# A nanobody against a YybH family protein

The target was a YybH family protein from Nocardia fluminea.

Target sequence: MLAAITGVFGRLEAALTAKDAAAFDSVFTDDVVFVNPAGSVFLSWDELHAYHLAAMGKMPDAEAHFEILAMRCLAGGHAIVTVEQTLRTPDFSVTNRGTWVFTERDGTWWVCSVHNMNLAGSADGNAA

Starting nanobody, numbered sequentially along the chain: QVQLVESGGGLVRTGGSLRLSCAASGSRFGILFTKWYRQAPGLQREWIATIYRSGKAEYASSVEGRFTGSRENEETVYLYLNNLEPEDTAVYYCEVVIAGTGDRYWGQGTQVTVSS

In silico complex, binder last:
């Protein structure tokens, strides 16, 4: 479980750094619920993908990093992961934190819910 | 190993219809979304449709209203070509993106020929 979920975040880092919305969104369920750091809500994979295409098209070149701060395993093949997301450029970095809910389906871990938030006093985040 | 097969092309008269199929076998997680392209002789490859995971579709203006994309299941997408014109003569390609990985695959192409 930990190794598999860590692997998912590794793929998300690579995809976000490459600004590859298709690769990034390949880990979400059809019915994902996603709240971005600014509080916008996306209620399906299609809505989330449209948002990521637009947002990644506006991003400066940056290196993405996800750090797992905590993980709680739940019965029935679910996990709640507290994660810190950082985008770094040579000139600045922006950081948000979020709660990510994973569900296991046929031996693979998928993301079904995300609630990201900007840290107090940080710039308006539009990272995934 | 994912293998992508396009089919359904052929020779049809002006005003006729065809159904193209794009099937991705060997995928553990199925198709995330599909893009359709076509290439007429002597021209550049042209995007014509995207069929999303939900089954929603977007179309190039040149085909909107005549072509309809649909998702049959996790492995197969159809493109219905209606009211065909000689200008629609081309090799049609599908590109699929695989769920869970984001890997991209192209089909080999299927010929559509529209006669006067």
């Amino acid at each position: 479980m930990l190794a598999a979920i860590t692997g998912v975040f590794g793929r998300l880092e690579a995809a976000l750094t490459a600004k590859d919305a298709a690769a990034f969104d390949s880990v979400f369920t059809d019915d994902v619920v996603f709240v971005n750091p600014a509080g916008s809500v996306f209620l399906s994979w299609d809505e989330l993908h449209a948002y990521h295409l637009a947002a990644m098209g506006k991003m400066p070149d940056a290196e993405a990093h996800f750090e797992i701060l905590a993980m709680r395993c739940l019965a029935g093949g679910h996990a709640i992961v507290t994660v810190e997301q950082t985008l770094r450029t040579p000139d600045f970095s922006v950081t948000n934190r979020g709660t990510w809910v994973f569900t296991e389906r046929d031996g693979t871990w998928w993301v079904c819910s995300v609630h990201n938030m900007n840290l107090a006093g940080s710039a308006d985040g539009n990272a995934a | 190993q994912v293998q992508l097969v396009e089919s359904g092309g052929g020779l049809v008269r002006t005003g006729g219809s065809l159904r193209l199929s794009c099937a991705a076998s060997g995928s553990r997680f199925g198709i995330l979304f599909t893009k359709w392209y076509r290439q007429a002789p002597g021209l550049q490859r042209e995007w014509i449709a995207t069929i999303y995971r939900s089954g929603k579709a977007e179309y190039a203006s040149s085909v909107e209203g005549r072509f309809t994309g649909s998702r049959e299941n996790e492995e197969t997408v159809y493109l219905y070509l209606n009211n065909l014109e000689p200008e629609d003569t081309a090799v049609y390609y599908c590109e699929v993106v695989i769920a869970g990985t984001g890997d991209r695959y192209w089909g080999q192409g299927t010929q559509v020929t529209v006669s006067s």

All structures and effects on binding described here were computed, and none was measured.

## Arg53 and the CDR3 loop

The first variant, R53K+G100L+G102R, came out behind the starting design in the prediction. Before the changes, the binder's Arg53 in CDR2 formed a salt bridge with target Asp30, lay against that residue and Trp45, and hydrogen-bonded to the backbone of target Phe28. In CDR3, the backbone of Gly100 bonded to target Arg11 and Ser26, while Gly102 grazed target Ala22, Ala23 and Ser26. The variant could not be placed reliably on the target, so its new contacts were unknown, and no single change could be blamed. The starting design remained the baseline, the design on which the next variant was built.

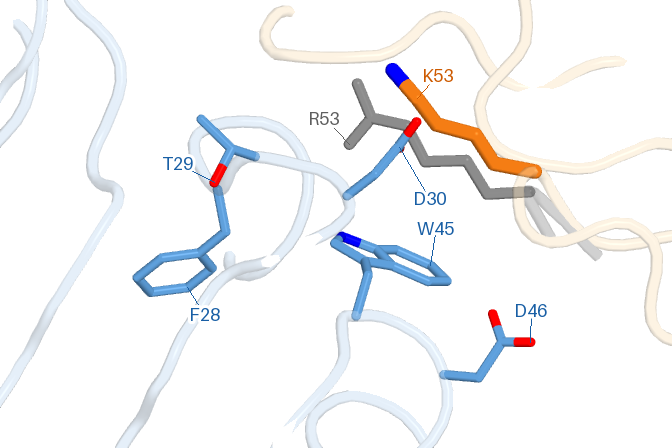
R53K is laid onto the earlier design's pose near target Phe28, Asp30 and Trp45, with the old side chain in gray, the new one in orange and target residues in blue. Throughout, dashed lines are the polar contacts of just the one model drawn; the text goes by what most predictions agree on, which may be fewer bonds.

With I98L+A99P+T101S, the prediction came out about level, and the changes were not kept. All three CDR3 positions had only brushed target Ser26, and Leu98 and Ser101 still did. Pro99 rested against target Trp110 more fully than alanine had. Elsewhere, binder Tyr52 gained packing against target Trp45 and the Gly100 backbone gained a hydrogen bond to target Ser26, but Arg53 lost its contacts with target Phe28 and Trp45. The gains and losses may simply have cancelled.

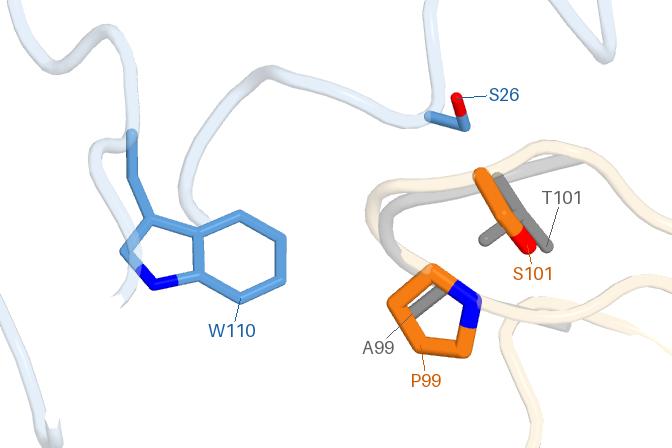
A99P and T101S are shown beside target Ser26 and Trp110.

R53S on its own fell behind the baseline in the prediction, and the model found no dependable binding arrangement for it. Serine has neither the charge to pair with target Asp30 nor the length of arginine, which had also reached target Phe28 and Trp45. Because this change stood alone, it suggested that the long, positive side chain helped to anchor the starting design.

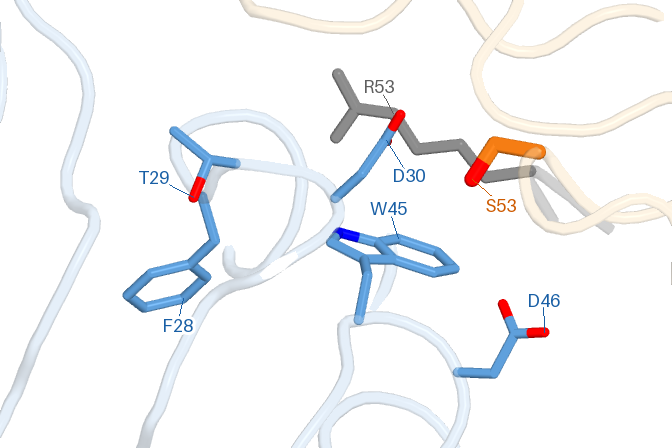
R53S is overlaid on the earlier design's pose, with target Phe28, Asp30, Trp45 and Asp46 nearby.

The prediction put G100T+G102E+R104N behind the baseline. This variant replaced both CDR3 glycines near target Ser26 and removed the binder's Arg104, which had formed a salt bridge with target Asp20. Its position on the target was too uncertain to read contacts from. Losing a positive charge and adding a negative one near an aspartate could have been unfavorable, as could a branched threonine at position 100, but the variant did not separate these effects.

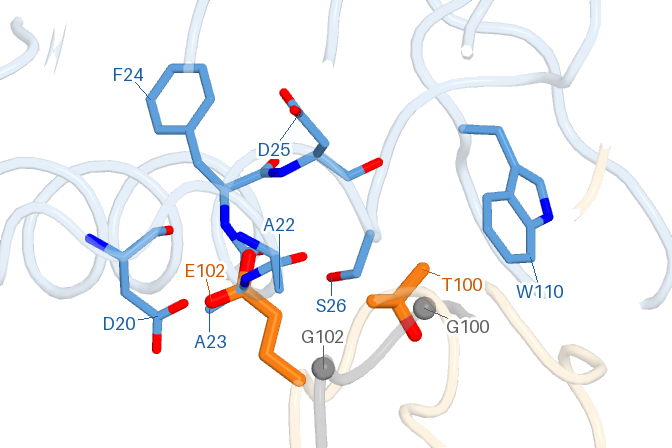
G100T and G102E are laid onto the earlier design's pose beside target Asp20, Ala22, Ala23, Ser26 and Trp110.

T101P came out behind in the prediction. The binder's Thr101 had only skimmed target Ser26, yet with proline there the complex was no longer modelled with confidence. Proline restricts the backbone and lacks an amide hydrogen, so it may have disturbed the loop shape that let neighboring Gly100 bond to the target.

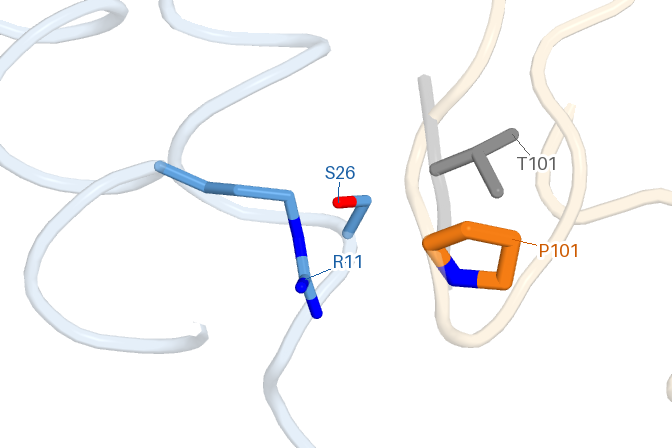
T101P is shown with target Arg11 and Ser26.

G100H came out ahead in the prediction and became the new baseline. Glycine had offered only its backbone to target Arg11 and Ser26. His100 kept those hydrogen bonds and added to the backbone bonding with Ser26. Its side chain lay against target Thr108 and Trp110 and hydrogen-bonded to target Arg11 and the backbone of Trp109. Elsewhere in the binder, Arg28 gained a hydrogen bond to target Thr108, and Ala99 settled against target Trp110.

An imidazole ring is flat enough to pack against a tryptophan and carries nitrogens that can donate or accept hydrogen bonds. That combination probably suited a site with both an aromatic surface and exposed polar groups.

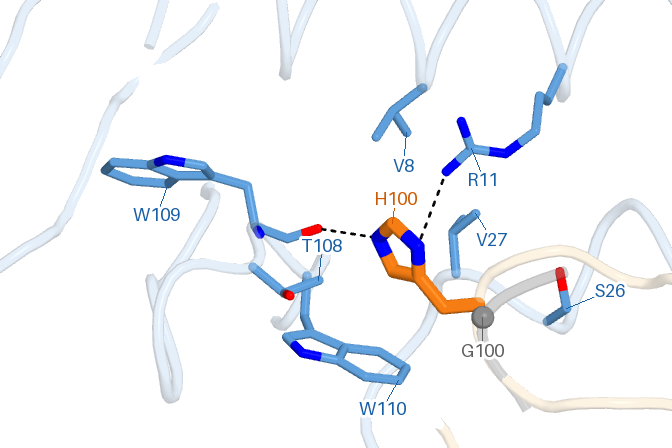
G100H is shown among target Arg11, Ser26, Thr108, Trp109 and Trp110.

## The surfaces around target Trp45 and Asp20

Built on the His100 baseline, F29Y+L32F+K56R landed far behind in the prediction. In CDR1, Phe29 had rested on target Thr108 and Trp110, and Leu32 on target Ser26 and Trp45, whereas Lys56 in CDR2 scarcely reached target Asp46. No reliable complex emerged for the variant. Enlarging two side chains that were already packed might have crowded the interface, although none of the three changes was tested alone.

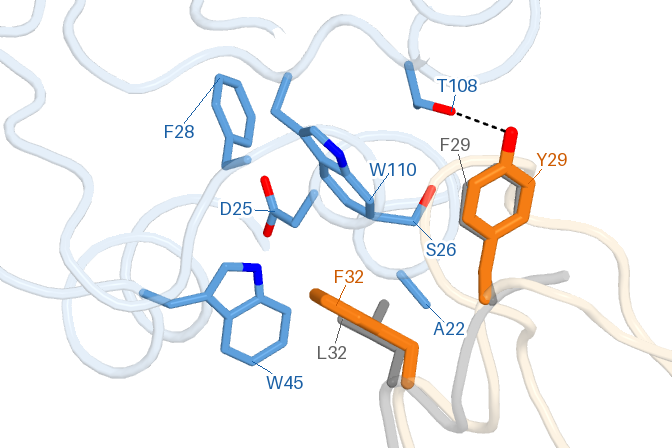
L32F and F29Y are shown with target Ser26, Trp45, Thr108 and Trp110.

For L32F+Y52S+R104N, the predicted result was far behind the baseline, with no well-defined placement on the target. Besides altering Leu32, the variant removed the binder's Tyr52 ring from target Trp45 and His49 and took away the charge that paired with target Asp20. L32F had now appeared in two large setbacks, which made it suspect, but either accompanying change could have contributed here.

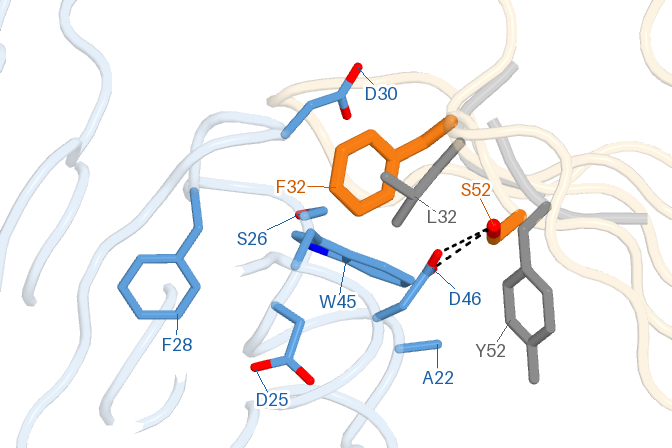
L32F and Y52S appear beside target Ala22, Ser26, Trp45 and Asp46.

The single change R104V finished behind the baseline in the prediction. The salt bridge to target Asp20 disappeared, and the short, nonpolar valine found no lasting contact in its place. The backbone of binder His100 also lost its hydrogen bond to target Arg11. A polar partner for Asp20 therefore seemed useful, perhaps partly because it steadied the rest of CDR3.

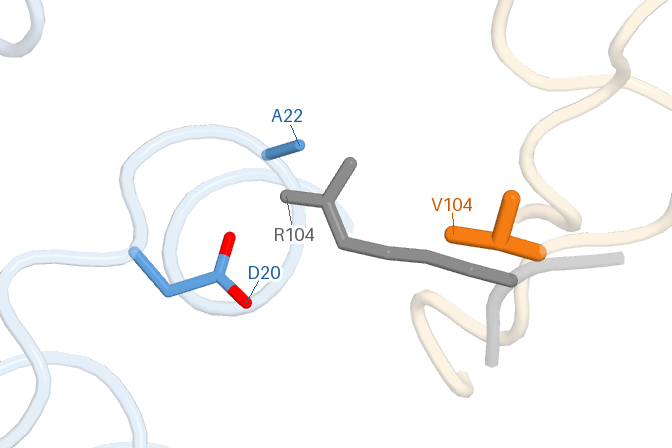
R104V is shown near target Asp20 and Ala22.

L32G+V97L+R104K came out far behind in the prediction. Glycine stripped away the binder side chain that had lain against target Ser26 and Trp45, leucine added bulk where Val97 met target Ala22, and lysine offered target Asp20 the same charge with a different reach and geometry. The model could not dock this variant convincingly. Lost packing at position 32 and crowding at position 97 were both plausible causes.

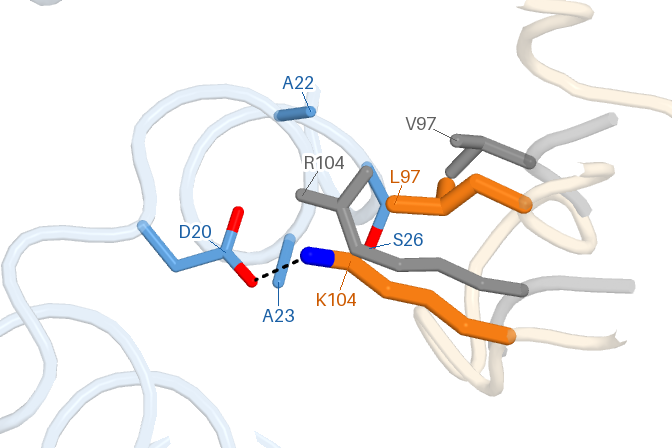
V97L and R104K are drawn with target Asp20, Ala22, Ala23 and Ser26.

The prediction placed R53Y+H100N+R104K far behind the baseline and left its binding arrangement unresolved. In this baseline, binder Arg53 made only glancing contact with target Asp30 and Trp110, while Arg104 still paired with target Asp20. Asparagine can mimic some of histidine's hydrogen bonding, but it has no ring to lay against target Thr108 and Trp110. That loss may have mattered, though its effect could not be separated from the other two changes.

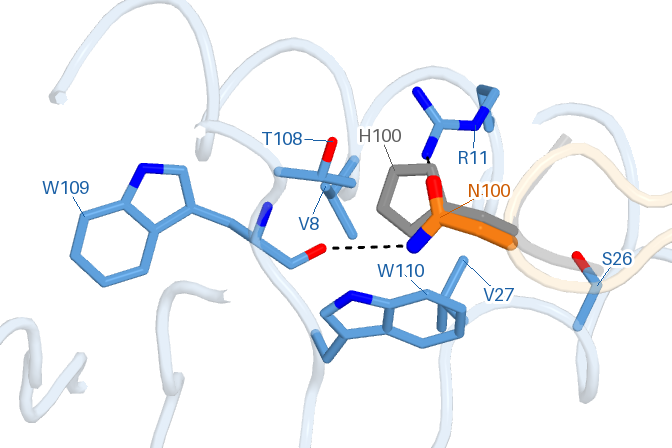
H100N is shown among target Arg11, Ser26, Thr108, Trp109 and Trp110.

## The margins of the interface

I98G came out behind in the prediction. Isoleucine and glycine alike only grazed target Ser26, and the differences appeared further along the binder's loop. Ala99 no longer packed against target Trp110, and the His100 backbone lost its bond to target Arg11. Since glycine makes a chain more flexible, Ile98 may have served mainly to hold CDR3 in shape. This was consistent with the earlier level result for a variant carrying the similarly sized leucine.

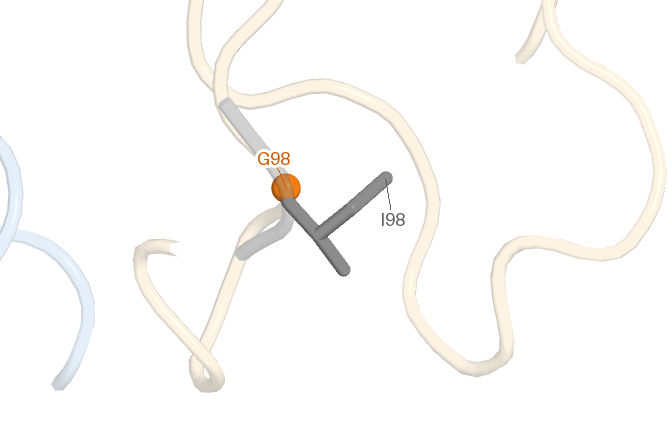
I98G is shown with no target residue close enough to be drawn.

A57T moved ahead of the baseline in the prediction and was carried forward with G100H. Neither alanine nor threonine at this CDR2 position made steady contact with the target, so the contacts did not explain the gain.

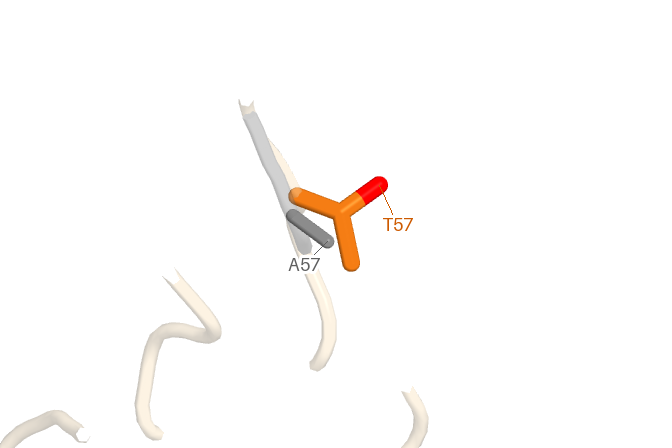
A57T is shown alone, as no target residue lies near enough to be included.

## CDR1 and the side chains facing target Ala22 and Trp45

F33W ended up behind the new baseline in the prediction. The binder's Phe33 had lain against both target Ala22 and Trp45, whereas tryptophan kept only the Ala22 contact. Binder Arg53 also lost a hydrogen bond to the backbone of target Phe28, which had been present in this baseline. The larger ring may have fitted poorly and shifted the neighboring CDR2 loop.

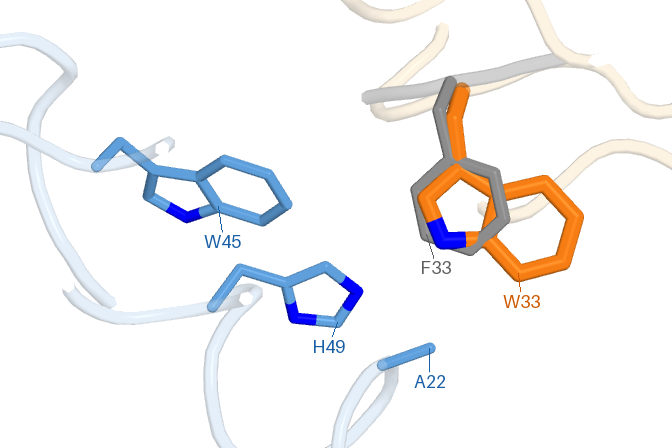
F33W is shown with target Ala22, Trp45 and His49.

R28K+F33L+R104H came out far ahead in the prediction, and all three changes joined the baseline. The binder's Lys28 preserved arginine's hydrogen bonds to target Thr108 and the backbone of Asp106. Leu33 made lighter contact than phenylalanine had, just brushing target Ala22, Trp45 and His49. His104 replaced the salt bridge to target Asp20 with a hydrogen bond and direct packing against that residue.

No variant isolated any of these changes, and the contacts did not readily account for so large a gain. Still, set beside R104V, the result suggested that position 104 benefited from engaging Asp20 but did not require a salt bridge. It also showed that the prediction could do without an aromatic ring at position 33, at least in this combination.

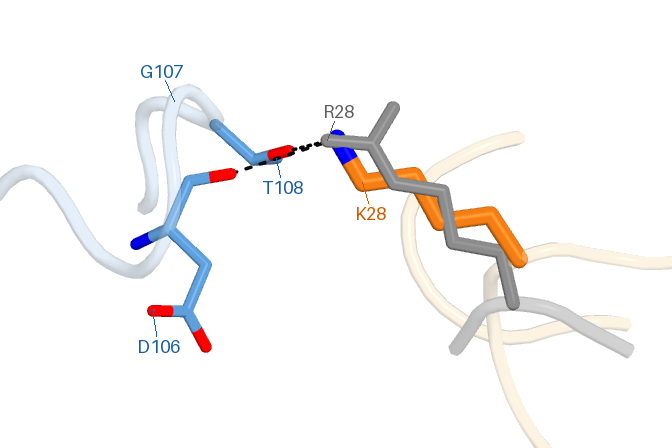
R28K is shown beside target Asp106, Gly107 and Thr108.

With V97L+A99P+H100G, the design dropped far behind in the prediction and had no trustworthy placement on the target. Binder Val97 had rested on target Ala22, and Ala99 had lightly touched target Ser26 and Trp110. Returning position 100 to glycine removed the ring that had engaged target Arg11 and the strand from Thr108 to Trp110. The earlier gain from G100H made that reversal a likely contributor, though the larger Leu97 and the rigid Pro99 could have added to the loss.

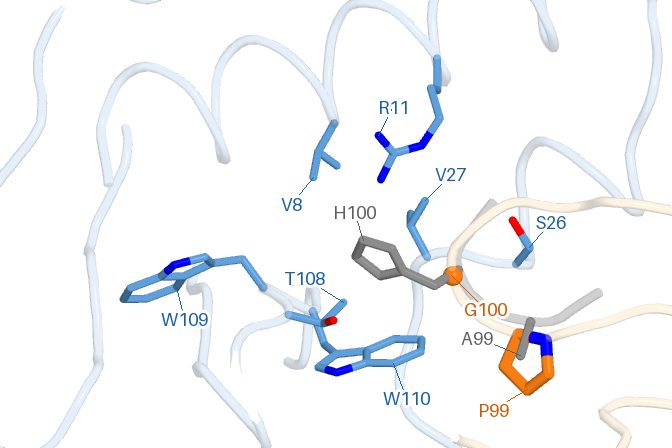
H100G and A99P are drawn with target Arg11, Ser26, Thr108, Trp109 and Trp110.

V97F alone came out far behind the baseline in the prediction. Phenylalanine still packed against target Ala22, as valine had, but binder His104 lost its hydrogen bond to target Asp20. The bulkier ring may have displaced that end of CDR3. Both variants containing V97L had also fallen far behind, which fitted a preference for a small side chain here, although each carried other changes.

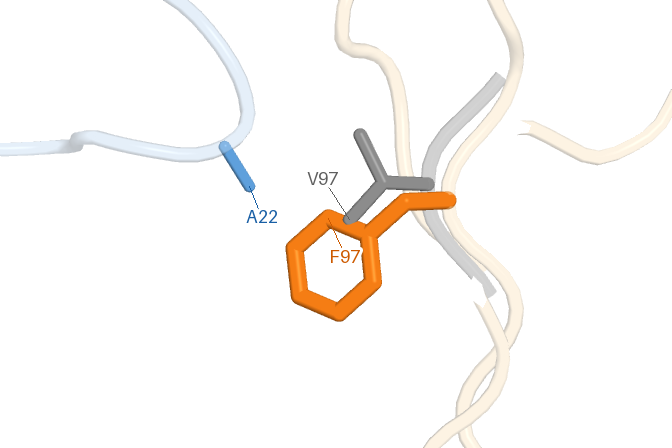
V97F is shown next to target Ala22.

In the prediction, Y52K finished behind the baseline. The binder's tyrosine had lain against target Trp45 and His49, while lysine packed against target Asp46 instead, with no salt bridge despite the opposite charges. A flexible, charged chain was probably a poor substitute for a broad ring on this aromatic part of the target helix.

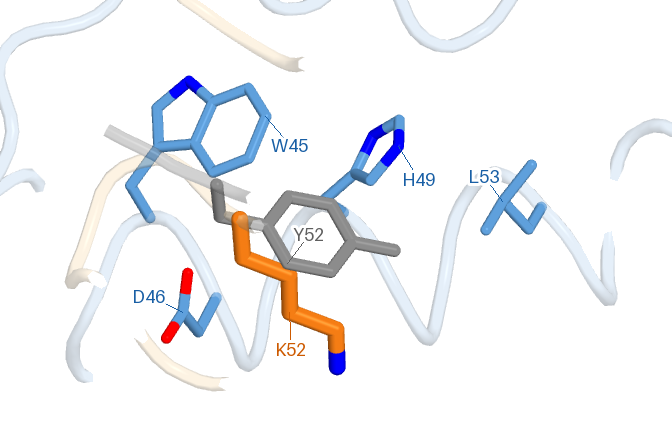
Y52K is shown with target Trp45, Asp46, His49 and Leu53.

## The interface as a whole

The best design was R28K+F33L+A57T+G100H+R104H. It came out far ahead of the starting nanobody in the prediction, and its interface was modelled with confidence.

Final sequence: QVQLVESGGGLVRTGGSLRLSCAASGSKFGILLTKWYRQAPGLQREWIATIYRSGKTEYASSVEGRFTGSRENEETVYLYLNNLEPEDTAVYYCEVVIAHTGDHYWGQGTQVTVSS

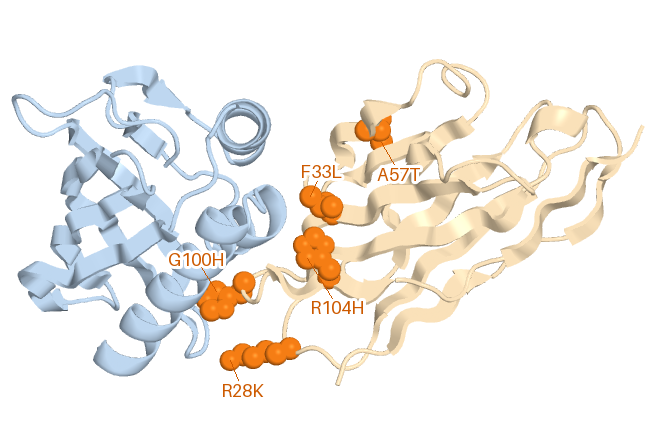
The whole final complex is shown with the target in pale blue, the binder in pale orange and the side chains that differ from the start as orange spheres.

In CDR3, the predictions favored histidine at position 100, where a polar ring could pack against target Thr108 and Trp110 and bond to Arg11 and Trp109. The binder's backbone there and at Gly102 held target Ser26. They also favored a compact valine at position 97 against target Ala22, and a side chain at position 104 able to bond to target Asp20, which was histidine in the best design.

In CDR1, the favored design had Lys28 bonding to target Asp106 and Thr108, Phe29 on target Thr108 and Trp110, Leu32 on target Ser26 and Trp45, and a modest leucine at position 33, although support for these came largely from combined changes. In CDR2, the predictions preferred an aromatic Tyr52 against target Trp45 and His49 and a long, positive Arg53 for target Asp30. Binder Ser54 and Lys56 met target Asp46, and Thr57 was favored without any steady contact.

The predictions argued against large aromatic rings at positions 33 and 97, specifically tryptophan and phenylalanine respectively, and against lysine at 52, serine at 53 or valine at 104. They also disfavored glycine at 98 and proline at 101, where residues that hardly met the target probably helped to shape the loop around position 100.